# Fitting a nanobody to a Synechococcales HEPN domain-containing protein

The surface this nanobody covers is mostly helical, a patch of leucines and small residues accompanied by glutamates and a loop asparagine. It belongs to a HEPN domain-containing protein from Synechococcales.

Target sequence, possibly one domain of the protein: MQGQGFHAQACYLAAQAAEKALKALVVATGVTPPHSHSLERLMELLDRQGLNVEPLRELRLKALTRMSSQTRYPQGDEAPADLFDAHDSEPALETATSVVGLATALLAG

Starting nanobody (VHH): QVQLQESGGGLVQPGGSLRLSCAASGSISSFNLLGWYRQPPGKQREWVATILSDGGTYYADSVKGRFAISRDNAKNTVYLQMNDLKPEDTAVYYCNAQIRRYESWGQGTQVTVSS

Backbone model:
């Protein structure tokens, strides 16, 4: 049943996309990105590099960071299908789309 | 370098609407992010909305569904349509333009939502 794992996988991929976008932006500022999965920490590093990151601060990055952690199981599973639904995946996808769009715009120039 | 000038603020009753304009002295297409911020009385300035050069729009949760940002590159103007205004929307509204680390801010326009 494809829908069973869809929402958990969407949350995981959303968190990964947002993380990769922010790390790309950190690299573009000349800094080696940390091994952190925290979007908030990556945003703080960008702020220190002189970028106005206030649109990113207003997004629910902490919730998205927790979803990245919660979609990983100690045994290597991606995420339990039963723990996630559209109430989880729709905000996560929206937030990740916003992070990617804003990070891409900040990167361009 | 580029100068931004806001207009369209004023006094409005709760539930009312206002449209703010931000006129730029140069091409707004030179900036990757154009946005609106606001500073409520006694509080720090907070982000409201952003429009990207490709037309993508983003909003703070407190204004989603009520505010709409837009741009007119030919007129070098950014707009904020504010609908269903609430007393908590009372603030000085600022226009911002950003490319990389460079920013330009307008002078601000007062919006007051009160009976």
């Amino acid at each position: 049943m494809q829908g069973q794992g869809f929402h958990a996988q969407a949350c995981y991929l959303a968190a990964q996309a947002a993380e990769k976008a922010l790390k790309a932006l950190v690299v573009a500022t000349g800094v080696t990105p940390p091994h952190s999965h925290s979007l908030e920490r990556l945003m703080e590093l960008l702020d220190r590099q002189g970028l106005n990151v206030e649109p990113l601060r207003e997004l629910r990055l902490k919730a998205l960071t927790r979803m990245s952690s919660q979609t990983r199981y100690p045994q290597g599973d991606e995420a339990p299908a039963d723990l996630f639904d559209a109430h989880d995946s729709e905000p996560a996808l929206e937030t990740a789309t916003s992070v990617v769009g804003l990070a891409t715009a900040l990167l361009a120039g | 370098q580029v100068q931004l000038q806001e207009s369209g603020g004023g006094l409005v009753q709760p539930g009312g609407s206002l449209r703010l304009s931000c006129a730029a002295s140069g091409s707004i297409s030179s900036f990757n992010l154009l946005g609106w911020y606001r500073q409520p009385p006694g509080k720090q300035r907070e982000w409201v909305a952003t429009i990207l050069s490709d037309g993508g729009t983003y909003y703070a949760d407190s204004v989603k569904g009520r505010f709409a940002i837009s741009r007119d590159n030919a007129k070098n103007t950014v707009y904020l349509q504010m609908n269903d205004l609430k007393p908590e929307d009372t603030a000085v509204y600022y226009c911002n333009a950003q490319i990389r680390r460079y920013e330009s801010w307008g002078q601000g326009t007062q919006v007051t939502v009160s009976s």

Every structure here is predicted, and every outcome is inferred from those models rather than measured. Numbering runs sequentially along each chain and follows no antibody scheme. Each design is built on, and compared with, the best one so far, called the working design. Substitutions are always in the binder.

## Design 1: Y58->P + R101->P

Binder Y58, in CDR2, rests against target S98 and L102, while R101, in CDR3, hydrogen-bonds to the target's Q49 backbone. With both changed to proline, the design ranks worse.

P58 only grazes target S98, P101 has no steady partner, and binder N32 loses its hydrogen bonds. Proline's short reach and constrained backbone probably suit at least one site poorly.

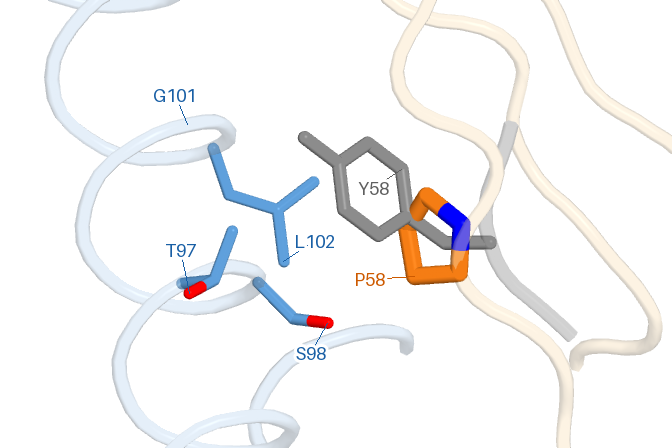
Y58->P near target S98 and L102, with the old side chain gray, the new one orange and target residues blue. These views use one predicted model apiece and draw its polar contacts as dashes; the text goes by what most predictions agree on, which may be fewer bonds.

## Design 2: L33->I + R101->K

Isoleucine replaces CDR1's L33, which touches target A105 and L106, and lysine replaces R101, bonded to the target's Q49 backbone. Predicted binding is reduced.

Both new residues keep those contacts, but binder N32 stops packing against target A108, and binder Y58 leaves target L102. Even conservative substitutions may disturb the fit elsewhere.

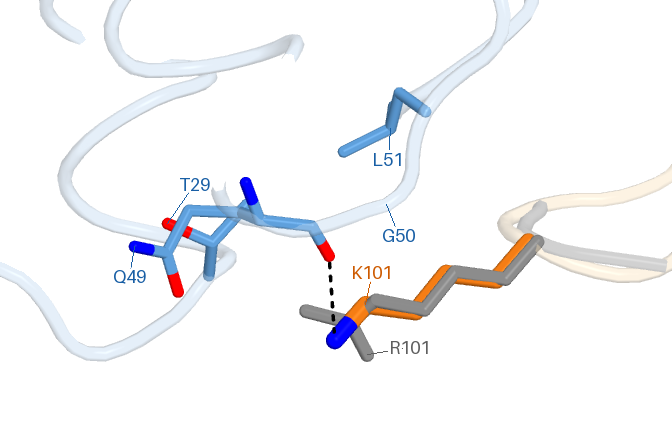
R101->K beside target T29, Q49, G50 and L51.

## Design 3: L33->S + E103->N

Serine takes the place of L33 against target A105 and L106. In CDR3, E103, which hydrogen-bonds to target N52, becomes asparagine. The pair is expected to hurt badly.

No reliable docking emerges, so there are no new contacts to read. Losing hydrophobic bulk and a charged hydrogen-bond acceptor together is a plausible cause.

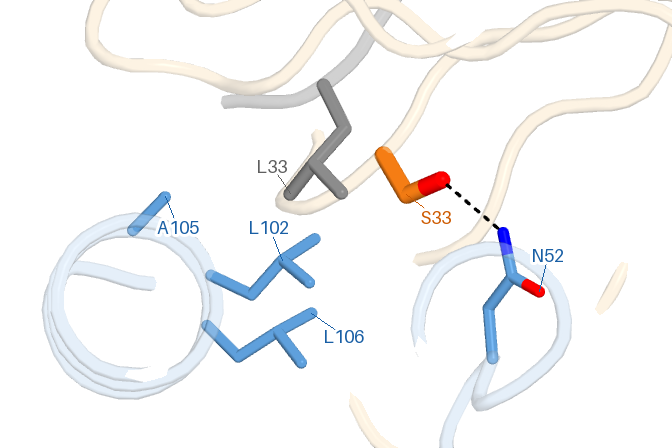
L33->S with target N52, L102, A105 and L106.

## Design 4: L33->R + Q98->D

Binder L33 and CDR3's Q98 both lie against target L106, and the leucine also reaches target A105. Making them arginine and aspartate is predicted to destabilize the complex severely.

The nanobody's placement becomes uncertain. Burying charges against a nonpolar patch means stripping away their water, which may be the cost here.

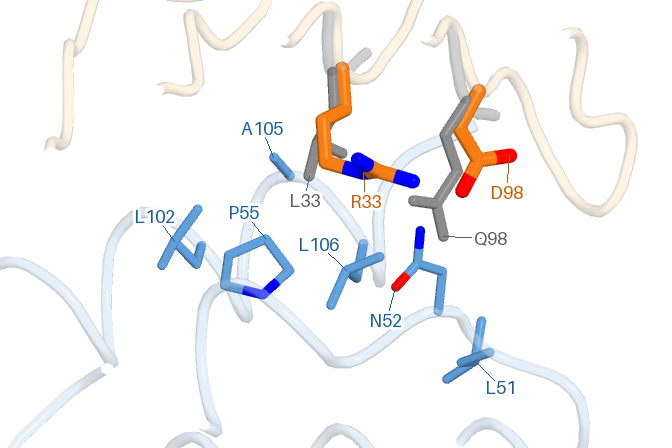
L33->R + Q98->D overlaid on the earlier pose, near target N52, A105 and L106.

## Design 5: N32->S + D54->N

In CDR1, N32 packs against target A105 and A108 and hydrogen-bonds to their backbones. CDR2's D54 has no stable contact. With serine and asparagine in their places, predicted binding is improved, and this becomes the working design.

S32 keeps only the interactions with target A105, and N54 still has no steady partner. The contacts don't explain the gain.

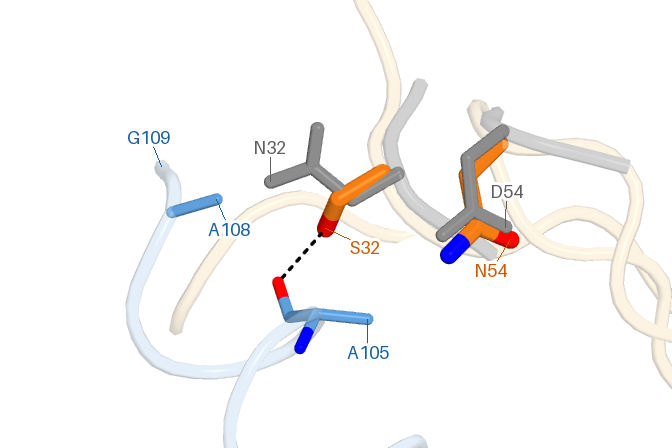
N32->S + D54->N with target A105, A108 and G109.

## Design 6: S32->N + Q98->T

Binder S32, bonded to the target's A105 backbone, reverts to asparagine. Q98, now just brushing target L51, N52 and L106, becomes threonine. This design ranks far worse.

It has no dependable binding mode. Since the starting nanobody docks with N32, suspicion falls on the shorter, branched threonine, although it is not tested alone.

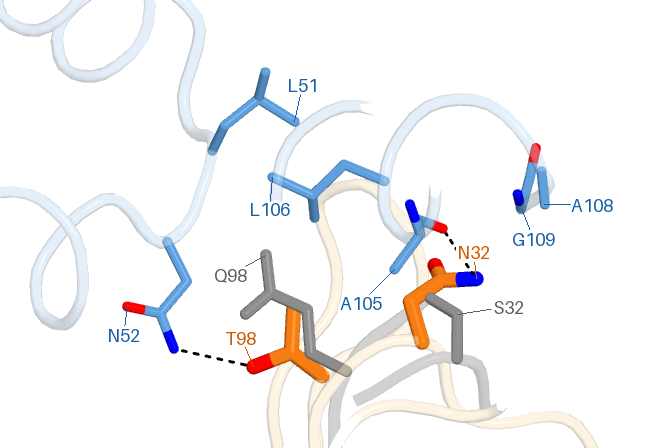
S32->N + Q98->T near target L51, N52, A105 and L106.

## Design 7: L33->Y + Y58->F

Tyrosine replaces L33 against target A105 and L106, and phenylalanine replaces Y58 against target S98 and L102. Predicted binding is essentially unchanged, so the working design stays.

The nanobody shifts. Y33 hydrogen-bonds to the target's N52 backbone and both rings reach target P55, but binder S32 loses target A105 and framework Y37 loses target E54. Gains and losses seem to cancel.

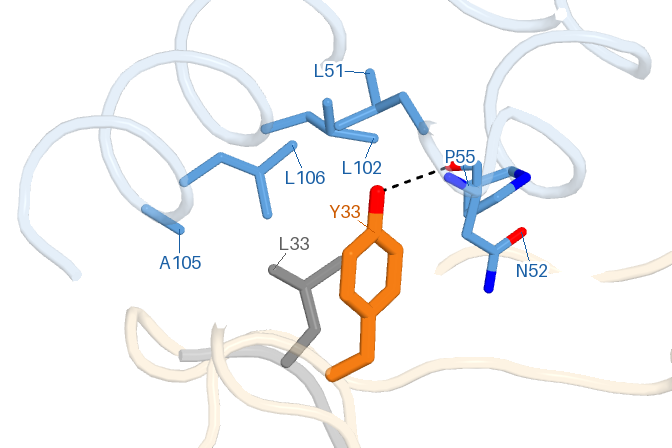
L33->Y among target N52, P55, A105 and L106.

## Design 8: R101->E + E103->N

In the working design, R101 hydrogen-bonds to the backbones of target T29 and Q49, and E103 to target N52. Reversing the first charge and neutralizing the second is expected to hurt greatly.

The model offers no trustworthy complex. Glutamate cannot donate hydrogen bonds to backbone carbonyls as arginine does, so CDR3 may lose its hold.

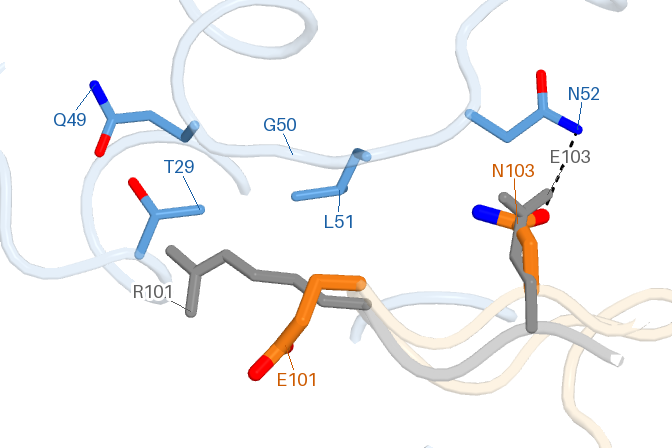
R101->E + E103->N beside target T29, Q49 and N52.

## Design 9: I99->L + R100->D + E103->R

CDR3 residues I99 and R100 both touch target G109, while E103 bonds to target N52. Changing them to leucine, aspartate and arginine sharply reduces predicted binding.

The docking is too uncertain to interpret. The charge reversals are likelier culprits than the leucine, as they alter the loop's chemistry far more.

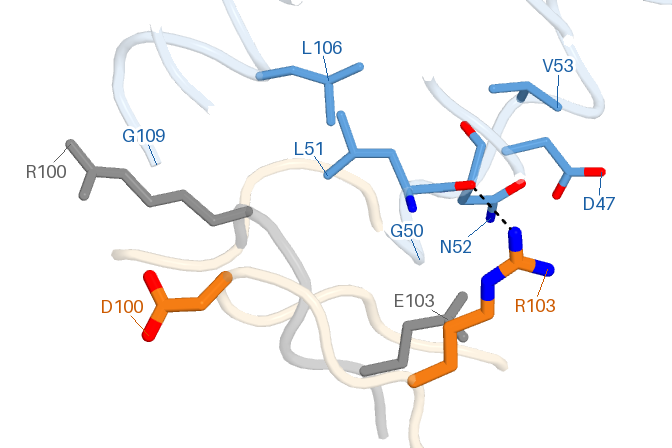
E103->R and R100->D with target N52, L106 and G109.

## Design 10: L33->T + L52->M + N96->L

Binder L33 touches target A105 and L106, CDR2's L52 shares that alanine, and CDR3's N96 skims target N52. With threonine, methionine and leucine respectively, the design ranks much worse.

No convincing pose is found. A small polar residue at binder position 33 may cover the helix poorly, but the other substitutions could matter too.

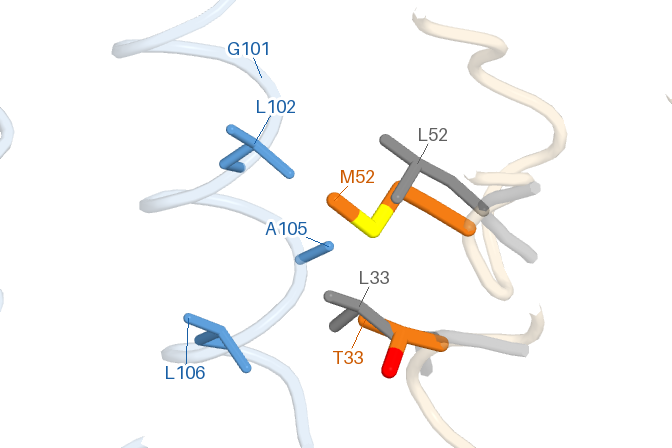
L52->M and L33->T near target G101, L102, A105 and L106.

## Design 11: I99->S + R100->L

Binder I99 and R100, both resting on target G109, become serine and leucine. The combination is predicted to stabilize the complex and is carried forward.

L100 now packs against target A28, while S99 makes only glancing contact. Binder S32 and Q98 gain packing on target L106, although binder L33 leaves target A105 and R101 leaves target T29. Leucine's nonpolar fit with alanine may help reseat the loop.

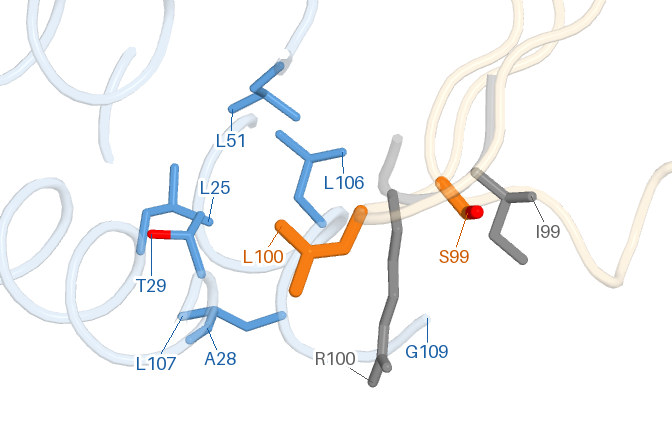
I99->S + R100->L with target A28, L51, L106 and G109.

## Design 12: L33->F + L52->Y + Y58->V

Binder L33 now sits on target L102 and L106, L52 on target G101 and A105, and Y58 on target S98 and L102. They become phenylalanine, tyrosine and valine, and predicted binding is greatly reduced.

Both rings pack against the helix, and Y52 hydrogen-bonds to the target's S98 backbone. However, V58 hardly reaches the surface and binder Q98 loses target L106. These losses may outweigh the added contacts.

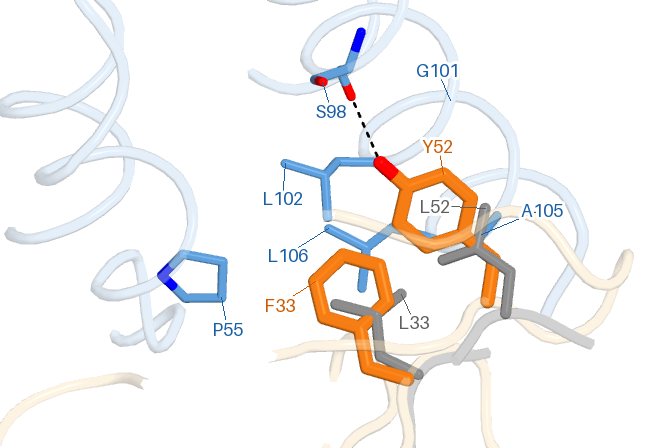
L52->Y and L33->F beside target S98, L102, A105 and L106.

## Design 13: L33->V + L100->G + E103->D

Each substitution shortens a binder side chain: L33 on target L102 and L106, L100 on target A28, and E103, bonded to target N52. Together they are predicted to destabilize the complex strongly.

V33 retains only target L106, G100 gives up target A28, and D103 no longer forms the hydrogen bond. Aspartate keeps the charge, so that bond apparently depends on reach.

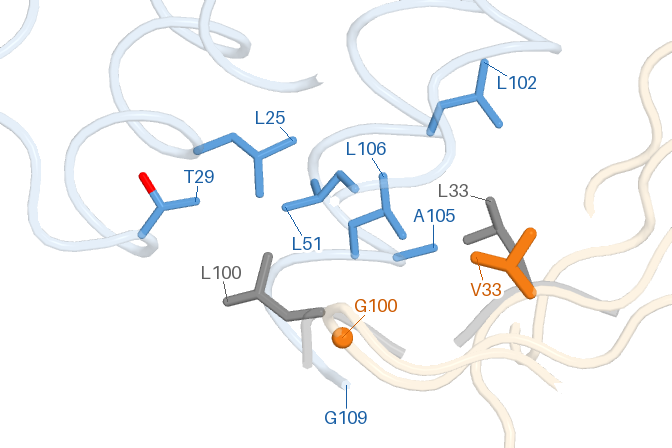
L100->G and L33->V near target L51, L102, L106 and G109.

## Design 14: S32->I + L33->F + S99->P

Binder S32 bonds to the target's A105 backbone, L33 covers target L102 and L106, and S99 lightly touches target L51 and L106. Putting in isoleucine, phenylalanine and proline is expected to hurt severely.

The binder cannot be placed with confidence. F33 still docks in design 12, which suggests a role for the lost S32 hydroxyl or a proline-stiffened CDR3.

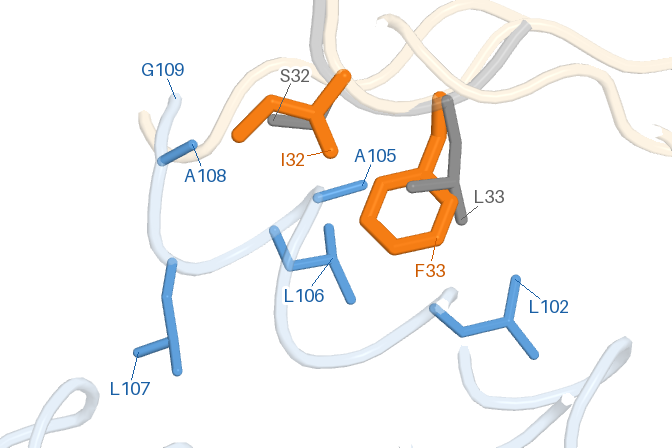
L33->F and S32->I overlaid on the earlier pose, with target L102, A105 and L106.

## Design 15: L33->W + L100->F + R101->E

Aromatic residues replace L33, on target L102 and L106, and L100, on target A28. Glutamate replaces R101, now bonded to the target's A28 backbone. The result ranks worse.

W33 adds target P55 and L56 and a hydrogen bond to the target's L102 backbone, while F100 spans target A28 and T29. E101 has no lasting contact, though, and binder L52 and Q98 lose some packing. The rings may gain ground at their neighbors' expense.

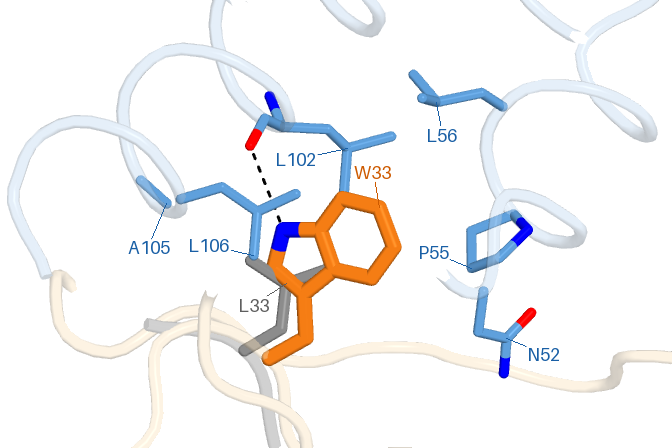
L33->W among target P55, L56, L102 and L106.

## Design 16: S32->N + Q98->S

Asparagine replaces S32 against target A105 and L106. Serine replaces Q98, which now hydrogen-bonds to the target's N52 backbone and lies against target L106. Predicted binding is reduced.

N32 preserves its predecessor's contacts, but binder S98 merely brushes target N52, and binder E103 loses that asparagine too. Glutamine's length probably helps organize this part of the interface.

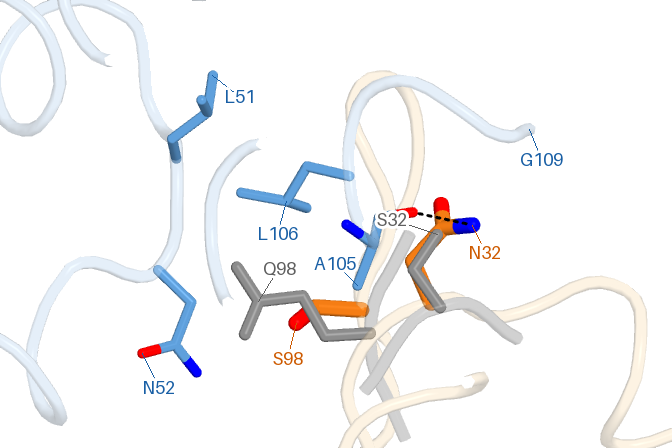
S32->N + Q98->S with target N52, A105 and L106.

## Design 17: S53->N + Y58->L + S99->L

CDR2's S53, which has no steady contact, becomes asparagine. Leucines replace Y58, on target S98 and L102, and S99, which grazes target L51 and L106. The set is expected to help and is kept.

N53 meets target A105, L58 keeps the tyrosine's partners, L99 reaches target G109, and binder L52 picks up target L102. Broader packing is the likely reason, though no single substitution can take the credit.

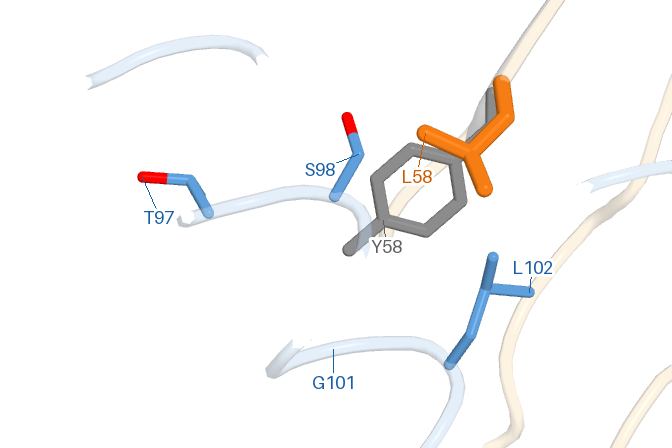
Y58->L beside target T97, S98, G101 and L102.

## The final design and what this target wants

Design 17 is the best overall, with a confidently predicted interface. It ranks far better than the start, from which it differs by N32->S + S53->N + D54->N + Y58->L + I99->L + R100->L.

Final sequence: QVQLQESGGGLVQPGGSLRLSCAASGSISSFSLLGWYRQPPGKQREWVATILNNGGTLYADSVKGRFAISRDNAKNTVYLQMNDLKPEDTAVYYCNAQLLRYESWGQGTQVTVSS

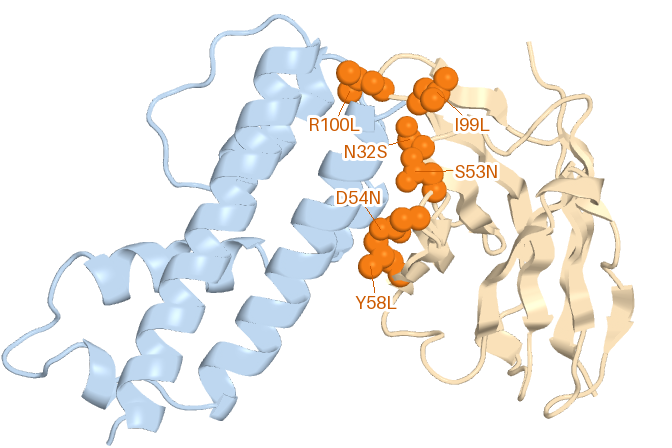
The final complex, with the target pale blue, the binder pale orange and side chains that differ from the start as orange spheres.

The predictions favor medium-sized nonpolar side chains over the target helix running through S98, G101, L102, A105 and L106. Binder L33, L52 and L58 supply these, with S32 hydrogen-bonding to the target's A105 backbone and N53 alongside. In CDR3, L99 and L100 extend the coverage to target G109 and A28.

They also favor polar side chains with enough reach. Binder Y37, Q98 and E103 hydrogen-bond to target N52, and binder R101 to the target's A28 backbone. The framework, never varied here, also places W47 against target E54, P55 and E58, and K64 in a salt bridge with target E94.

Substitutions always come in groups here, so the preference at any one position is an inference. With that caveat, the predictions favor keeping binder L33, Q98, R101 and E103. They argue against small polar or charged residues at binder position 33, shorter side chains at 98 or 103, and charge reversals at 101 or 103. Aromatic rings at 33 add contacts, yet no design carrying one ranks better, so leucine remains the favored choice there.